The target is peptide methionine sulfoxide reductase MsrB.

Target sequence: MSNDLKNMSESYWKEKLTPEQYQVCRLKGTERPFTGELYYNHKEGTYQCVACGEPLFYSDNKYDSGCGWPSFDDPVNKSNVEFHEDNSHGMHRVEVTCKNCGSHLGHVFDDGPRDTTGQRYCINSVSLKFQPKDQK

Starting binder: QLTPEELQFESAEYDLLPYMASLFKKFNLEEIKELAKKYLKELRKSFPDVPEEIYEEMVEEFLKYLEIAYNRKKKLRKKR

The predicted pose of the binder on its target:
């Protein structure tokens, strides 16, 4: 059942995830800018949800936004993520979560590349794991 | 070194930067910094136990990151 992961306890996620991953994916924290390992990754492959393995972004959609976090102009499929209005702290934003497990990923903005989608998915590196295309 | 509340403030502070970046085309660097200070002051109201000295240090660090991102995004636009 595709909803089984959304029914798991926070205990389950605390055991499965590192403290840093849990802080971001489950408690909606934000990693320090420019520190994420995948911010600097230029290899071809797929970025998966670190919590559940769901494919979320392709390397082909990754670009350097200059803002300090992995940035993508589109997900592998919009149906693999969920969008939530986020009005916290006086900001009007759209939160992006993994549809399969509900983990927090980051936010999407409309200041992305005009020659593609115009969208910028600003995603915490800690919320992702990378699967190289030609390896393993 | 930092308390749990201070770590939570720090995390929420970093979360402001992606939003500020969406505004870079509308404002110059000085305007962006002033706007960021307003958002940080509002954010601090949710973290009343963070000492003023820690808050001031975190604002100073944030404004450095903000300037880095502003200048880098400006360079990337120039290349296009």
């Amino acid at each position: 059942m595709s909803n089984d992961l959304k029914n798991m306890s926070e205990s389950y996620w605390k055991e499965k995830l590192t403290p840093e991953q849990y802080q971001v994916c489950r408690l909606k924290g934000t990693e320090r800018p420019f520190t994420g390992e995948l911010y600097y990754n230029h290899k071809e492959g797929t970025y998966q949800c670190v919590a559940c393995g769901e494919p979320l972004f392709y390397s082909d959609n990754k670009y350097d936004s200059g803002c300090g976090w992995p940035s993508f102009d589109d997900p592998v499929n919009k149906s693999n993520v969920e969008f939530h209005e986020d009005n916290s702290h006086g900001m009007h934003r759209v939160e992006v979560t993994c549809k399969n497990c509900g983990s927090h990923l980051g936010h999407v903005f409309d200041d992305g590349p005009r020659d593609t989608t115009g969208q910028r998915y600003c995603i915490n590196s800690v919320s992702l794991k990378f699967q190289p295309k030609d390896q393993k | 070194q930092l308390t749990p509340e201070e770590l939570q403030f720090e995390s929420a502070e970093y979360d402001l930067l992606p939003y500020m970046a969406s505004l870079f085309k509308k404002f110059n660097l000085e305007e962006i910094k002033e706007l960021a200070k307003k958002y940080l002051k509002e954010l601090r109201k949710s973290f009343p136990d963070v000492p003023e000295e820690i808050y001031e240090e975190m604002v100073e660090e944030f404004l450095k990151y903000l300037e880095i991102a502003y200048n880098r995004k400006k360079k990337l636009r120039k290349k296009r």

All structures and binding effects described here come from computation, and none has been measured.

## Round 1: positions 15 and 69

The binder takes D to M at position 15 and A to K at position 69. D15, in helix 1, hydrogen-bonds to target T30 and forms a salt bridge with target R93; A69, in helix 3, grazes target G66 and C67. Checked in silico, the pair looks like a large downgrade and is dropped. No reliable pose emerges. Methionine cannot replace aspartate's polar bonds, and lysine may crowd its site, so either could be responsible.

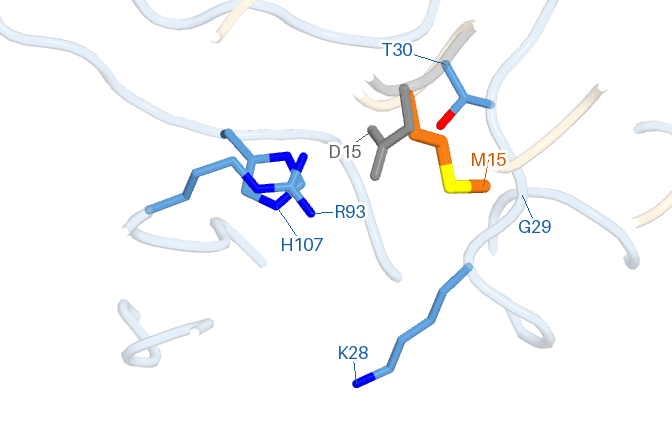
D to M at position 15 near target T30 and R93, with the old side chain gray, the new one orange and target residues blue. Dashes in these pictures mark polar contacts in a single prediction; the discussion ignores those that don't recur across predictions.

## Round 2: positions 19 and 21

Helix 1 takes Y to F at position 19 and A to G at position 21. Y19 rests against target M91, R93 and F109, and A21 against target C67. Set against the current lead, still the starting design, the predicted affinity comes out far behind, with no dependable pose. Losing the hydroxyl may matter, or glycine may loosen the helix.

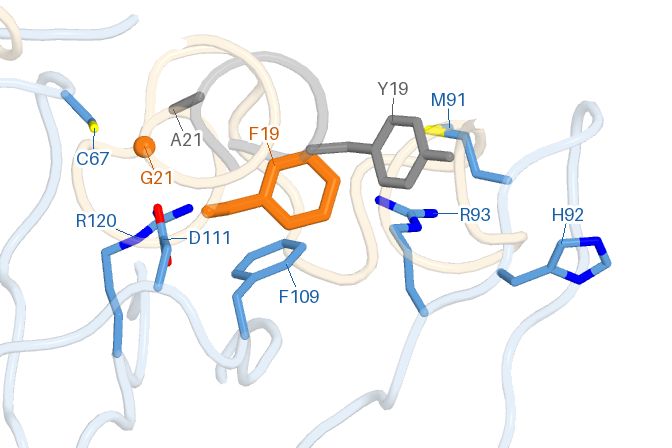
Y to F at position 19 and A to G at position 21, with target C67, M91, R93 and F109.

## Round 3: position 65

The substitution is Y to D at position 65, in helix 3. The tyrosine hydrogen-bonds to target R32 and lies across target R32, P33 and F34. Put simply, the binder is predicted to stick less tightly, and Y65 stays. Aspartate only brushes target P33, apparently too short and polar to cover this patch or exploit the nearby arginine.

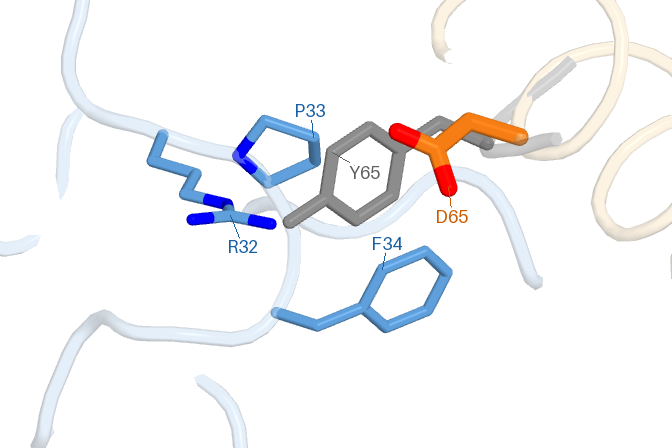
Y to D at position 65, with target R32, P33 and F34.

## Round 4: position 43

Helix 2 takes L to I at position 43, where leucine leans on target H89. With this substitution, predicted affinity rises, and the variant becomes the current lead. Isoleucine meets the same histidine, so the contacts do not explain the gain; its different branching may simply fit better.

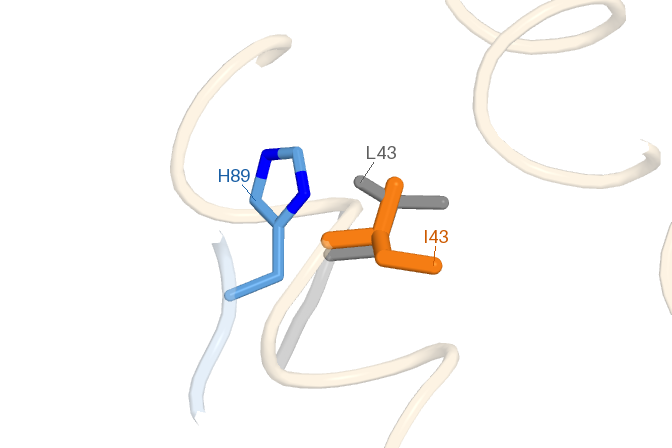
L to I at position 43, with target H89.

## Round 5: positions 42 and 68

This round combines E to P at position 42 with I to V at position 68. E42, in helix 2, skims target H89, and I68, in helix 3, sits against target F34. Checked in silico, this looks like a major downgrade, with no trustworthy pose, and neither is kept. Proline inside a helix is the likelier suspect, though the shorter valine may contribute.

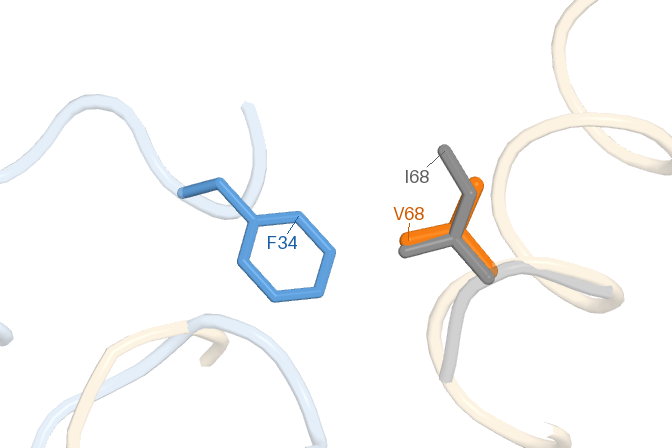
I to V at position 68, with target F34.

## Round 6: position 73

Helix 3 takes K to A at position 73. The lysine forms a salt bridge with target D111 while lying near the like-charged target R120. The variant's computed affinity comes out far behind the current lead's, so K73 stays. No pose is well defined, suggesting that in this design the salt bridge outweighs any repulsion.

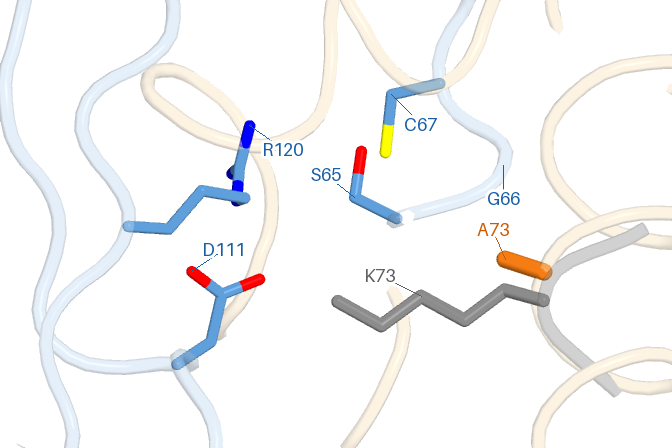
K to A at position 73, with target D111 and R120.

## Round 7: positions 16 and 72

The substitutions are L to F at position 16 and R to N at position 72. L16 touches target M91. R72 lies against target F34 and G66, hydrogen-bonds to target Y39 and pairs with target D64. Put simply, the binder is expected to stick much less tightly, and the pair is discarded. With no credible pose, the cause could be phenylalanine's bulk, asparagine's short reach, or both.

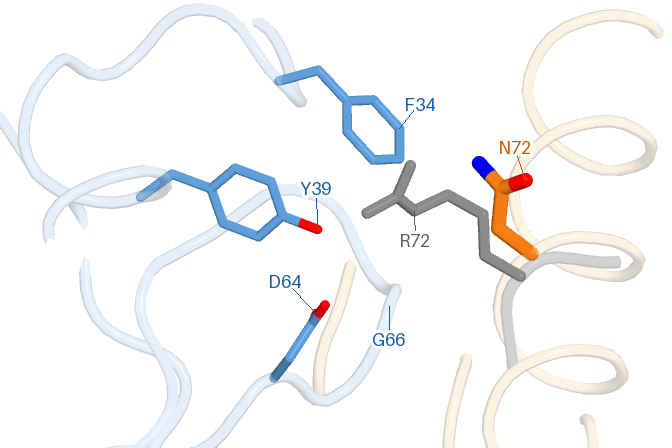
R to N at position 72, with target F34, Y39, D64 and G66.

## Round 8: position 7

Early in helix 1 comes L to R at position 7, where leucine has no consistent contact with the target. With arginine, predicted affinity stays about where it was, and the current lead stands. Arginine finds no lasting partner either, which probably explains why so different a side chain is tolerated.

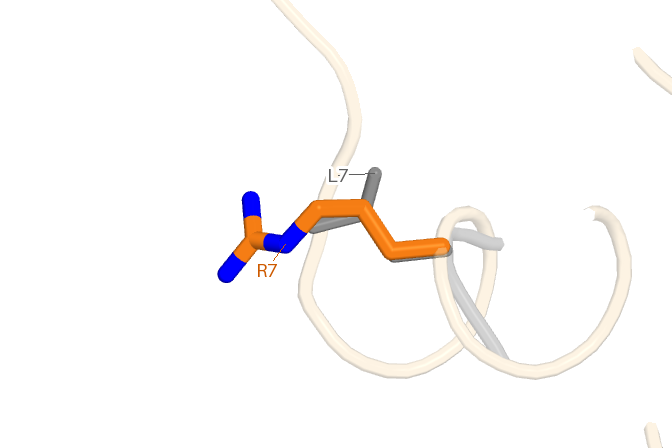
L to R at position 7, with no target residue near enough to draw.

## Round 9: positions 16 and 73

The binder takes L to Q at position 16 and K to Y at position 73. L16 rests on target M91, and K73 pairs with target D111. Checked in silico, this looks like a steep downgrade and is rejected. The pose is uncertain. Glutamine makes a hydrophobic contact polar, but removing the lysine's charge could suffice, given round 6.

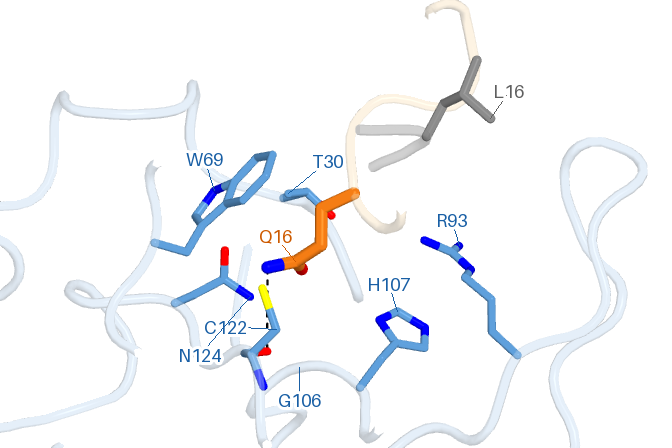
L to Q at position 16, with target T30, W69, R93 and H107.

## Round 10: position 46

Helix 2 takes S to D at position 46, where serine makes only glancing contact with target H89. The predicted affinity comes out far behind the current lead's, without a reliable pose, and S46 stays. So faint a contact hardly explains the loss. Aspartate may disturb the helix or bring charge too close to the packing around that histidine.

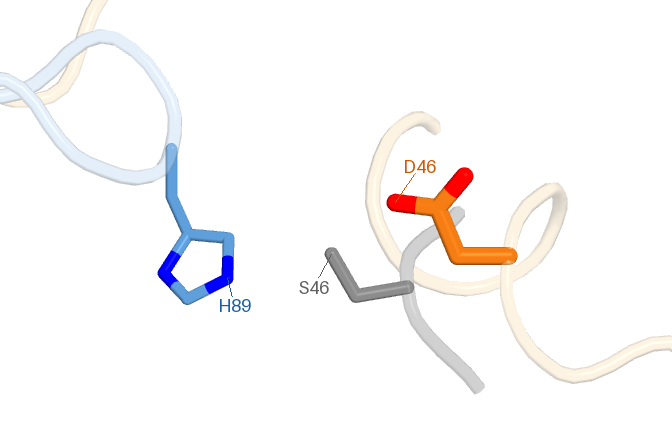
S to D at position 46, with target H89.

## Round 11: positions 14 and 19

Helix 1 takes Y to W at position 14 and Y to D at position 19. Y14 covers target T30, R32 and P33 and hydrogen-bonds to that arginine; Y19 covers target M91, R93 and F109. Put simply, the binder is predicted to hold far more weakly, so both tyrosines stay. No convincing pose forms. Tryptophan may be too large, while aspartate gives up a broad aromatic surface.

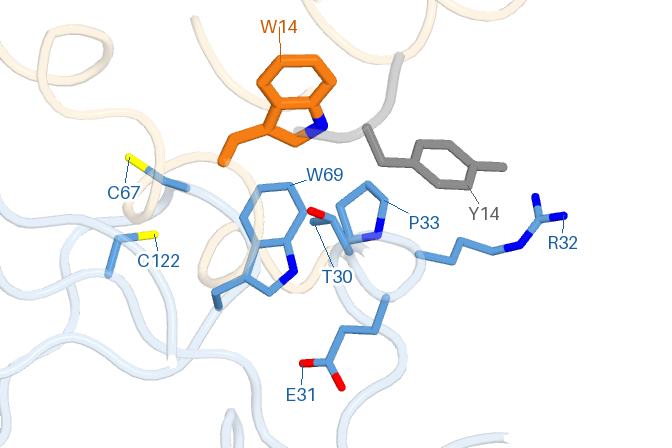
Y to W at position 14, with target T30, R32, P33 and W69.

## Round 12: positions 43 and 76

This round pairs I to L at position 43 with L to R at position 76. I43 contacts target H89, and L76, late in helix 3, contacts target D64 and S65. With both substitutions, computed affinity falls, and neither is kept. L43 still meets the histidine, but R76 holds no stable contact despite the nearby target aspartate. Undoing round 4 could account for the drop, leaving arginine's share unclear.

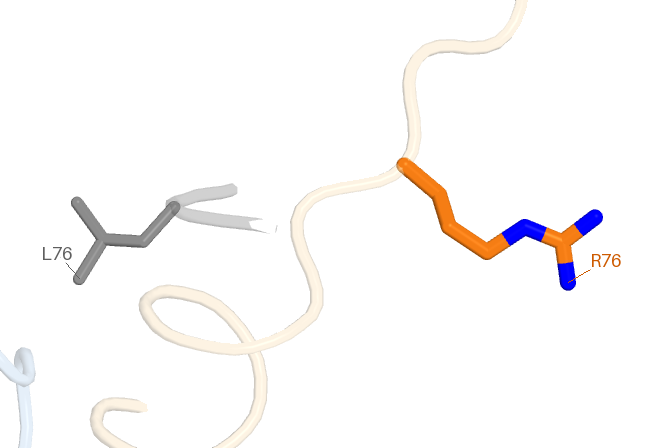
L to R at position 76, with no target residue near enough to draw.

## Round 13: position 17

The substitution is L to R at position 17, in helix 1, where leucine nestles against target P33 and W69. Checked in silico, it looks like a large downgrade and is set aside. No dependable pose results, plausibly because a long, charged side chain suits this hydrophobic spot poorly.

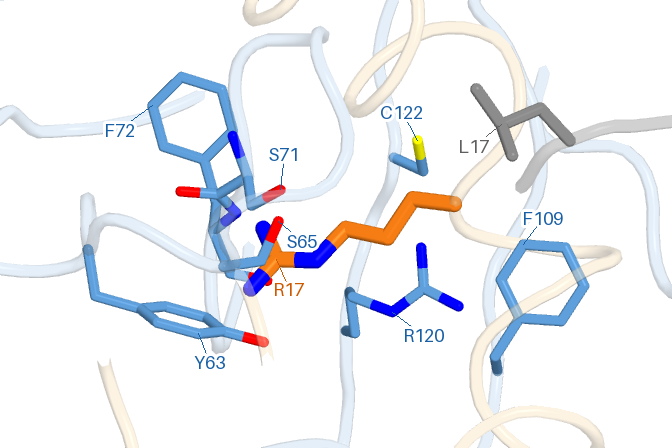
L to R at position 17, with target Y63, F109, R120 and C122.

## Round 14: position 17

Next is L to F at position 17, replacing the same leucine against target P33 and W69. The modelled affinity comes out far behind the current lead's, and L17 stays. The binder adopts a different pose, in which phenylalanine touches target P33 but loses target W69. Hydrophobicity alone seems insufficient; size and shape probably matter too.

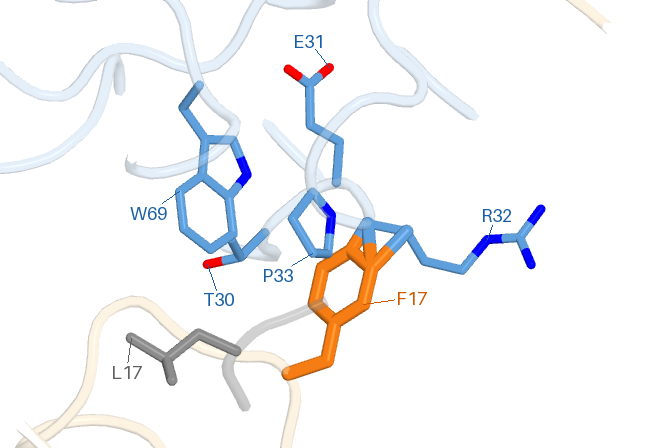
L to F at position 17, with target P33 and W69.

## Round 15: positions 18 and 42

The binder takes P to A at position 18 and E to I at position 42. P18, in helix 1, sits against target W69, F109 and C122, with a backbone hydrogen bond to target R120. E42 just reaches target H89. Put simply, the binder is predicted to stick more tightly, and this becomes the current lead.

A18 keeps proline's contacts except target C122, and I42 now packs against target H89. Binder Y14 gains target E31 and W69. Binder D15 trades its packing on target T30 and its backbone hydrogen bond to target R93 for packing on that arginine. Alanine may relax helix 1 and isoleucine may cover the histidine better, but their contributions cannot be separated.

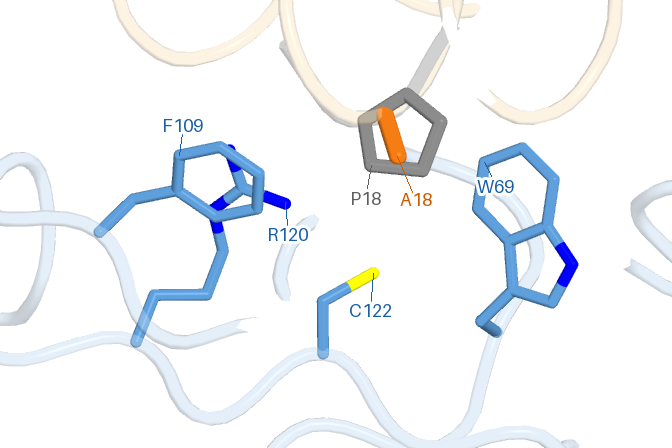
P to A at position 18, with target W69, F109, R120 and C122.

## Round 16: positions 14 and 72

The substitutions are Y to H at position 14 and R to Y at position 72. Y14 spans target T30 through P33 and W69, hydrogen-bonding to target R32; R72 now rests on target F34 and G66. With this pair, predicted affinity is essentially unchanged, and the current lead stands.

H14 loses target W69 and the bond to target R32, but hydrogen-bonds to the backbone of target T30 and E31. Y72 keeps target G66 and hydrogen-bonds to target D64, though it leaves target F34. Binder Y65 loses target P33 and F34. New polar bonds may roughly offset lost packing.

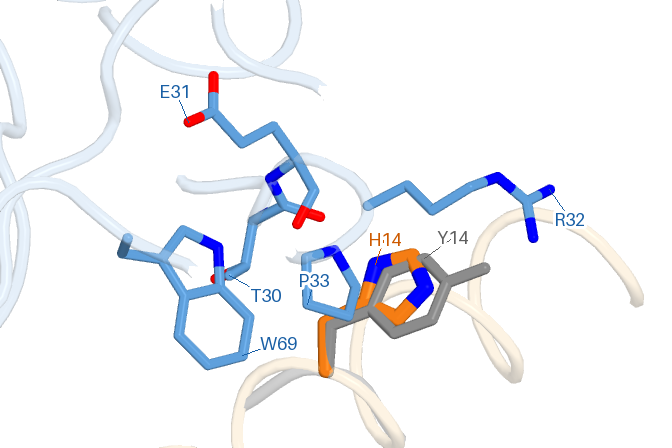
Y to H at position 14, with target T30, E31, R32, P33 and W69.

## Round 17: positions 17 and 22

Helix 1 takes L to I at position 17 and S to T at position 22. L17 touches target P33 and W69, and S22 touches target F109 and D111. Checked in silico, the pair looks like an upgrade and becomes the current lead.

I17 retains only target W69, and T22 keeps serine's partners. Further along the helix, binder Q8 gains a hydrogen bond to the backbone of target L27, and binder S11 settles against target G29 and T30. The two branched side chains may seat the helix better, though neither can be credited alone.

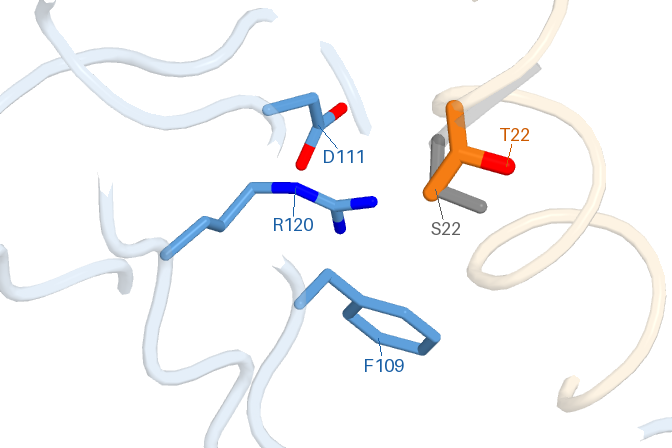
S to T at position 22, with target F109, D111 and R120.

## Round 18: position 68

Helix 3 takes I to R at position 68, where isoleucine lies against target F34. The predicted affinity comes out about even with the current lead's, so I68 stays. Arginine also packs on that ring, while binder R72 loses contact with it. Arginine's hydrocarbon stem can probably stand in for isoleucine here.

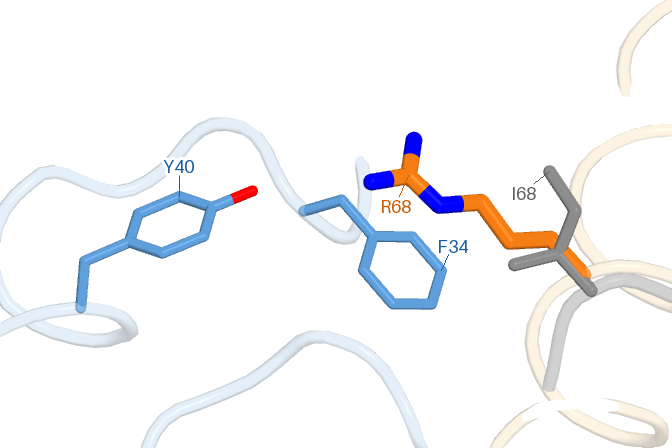
I to R at position 68, with target F34 and Y40.

## Round 19: position 73

K to A at position 73 is now tried on the current lead, where lysine still pairs with target D111 and lies near target R120. Put simply, the binder is expected to stick about as before, and K73 is retained. Alanine merely grazes target S65 and G66. The same substitution was predicted to be very costly in round 6, so the changes since adopted at positions 17, 18, 22 and 42 may have made the salt bridge dispensable.

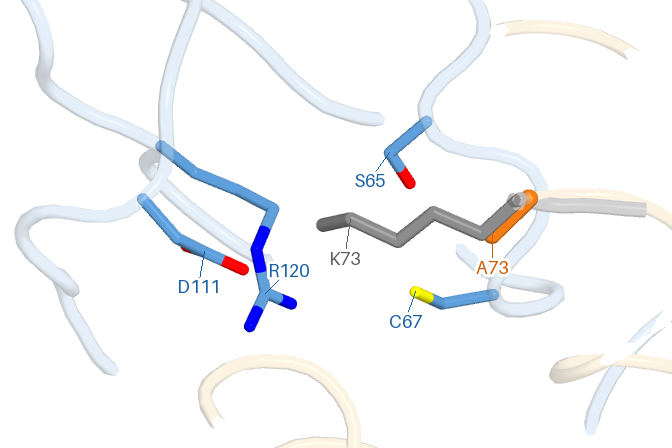
K to A at position 73, with target S65, C67, D111 and R120.

## What the target wants

The best design comes from round 17 and carries L to I at position 17, P to A at position 18, S to T at position 22, E to I at position 42 and L to I at position 43. It is predicted to bind far better than the start, with a confidently modelled interface.

Final binder: QLTPEELQFESAEYDLIAYMATLFKKFNLEEIKELAKKYLKIIRKSFPDVPEEIYEEMVEEFLKYLEIAYNRKKKLRKKR

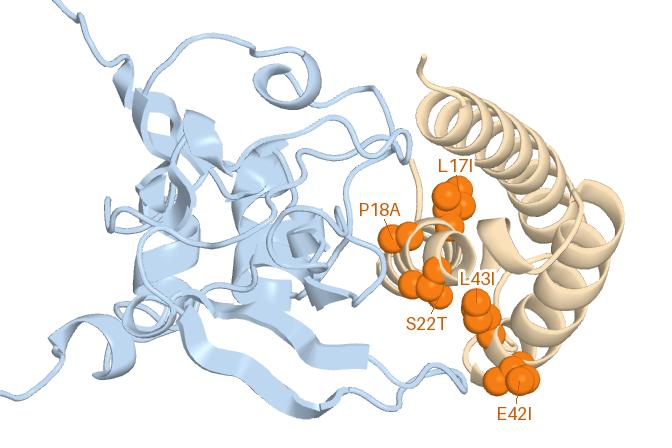
The final complex, with the target pale blue, the binder pale orange and side chains that differ from the start as orange spheres.

The predictions favor a closely fitted helix 1, with I17 and a small A18 against target W69, and T22 against target F109 and D111. The best design also keeps Y14 over target T30 through P33, D15 bonded to target T30 and R93, L16 on target M91, and Y19 across target M91, R93 and F109. These four were only changed in pairs, so their individual importance is uncertain.

On helix 2, the predictions favor branched hydrophobic side chains at positions 42 and 43 against target H89, with the firmest evidence at 43. On helix 3, they favor keeping the aromatic Y65 over target R32, P33 and F34. Position 68 accepts isoleucine or arginine against target F34, and position 72 appears to suit a side chain long enough to reach target G66. K73's salt bridge with target D111 seems to matter mainly when the rest of the interface is weaker.

The predictions argue against arginine or phenylalanine at position 17 and aspartate at positions 46 and 65. Glycine at 21 and proline at 42 are also best avoided as likely helix breakers, although neither was tested alone.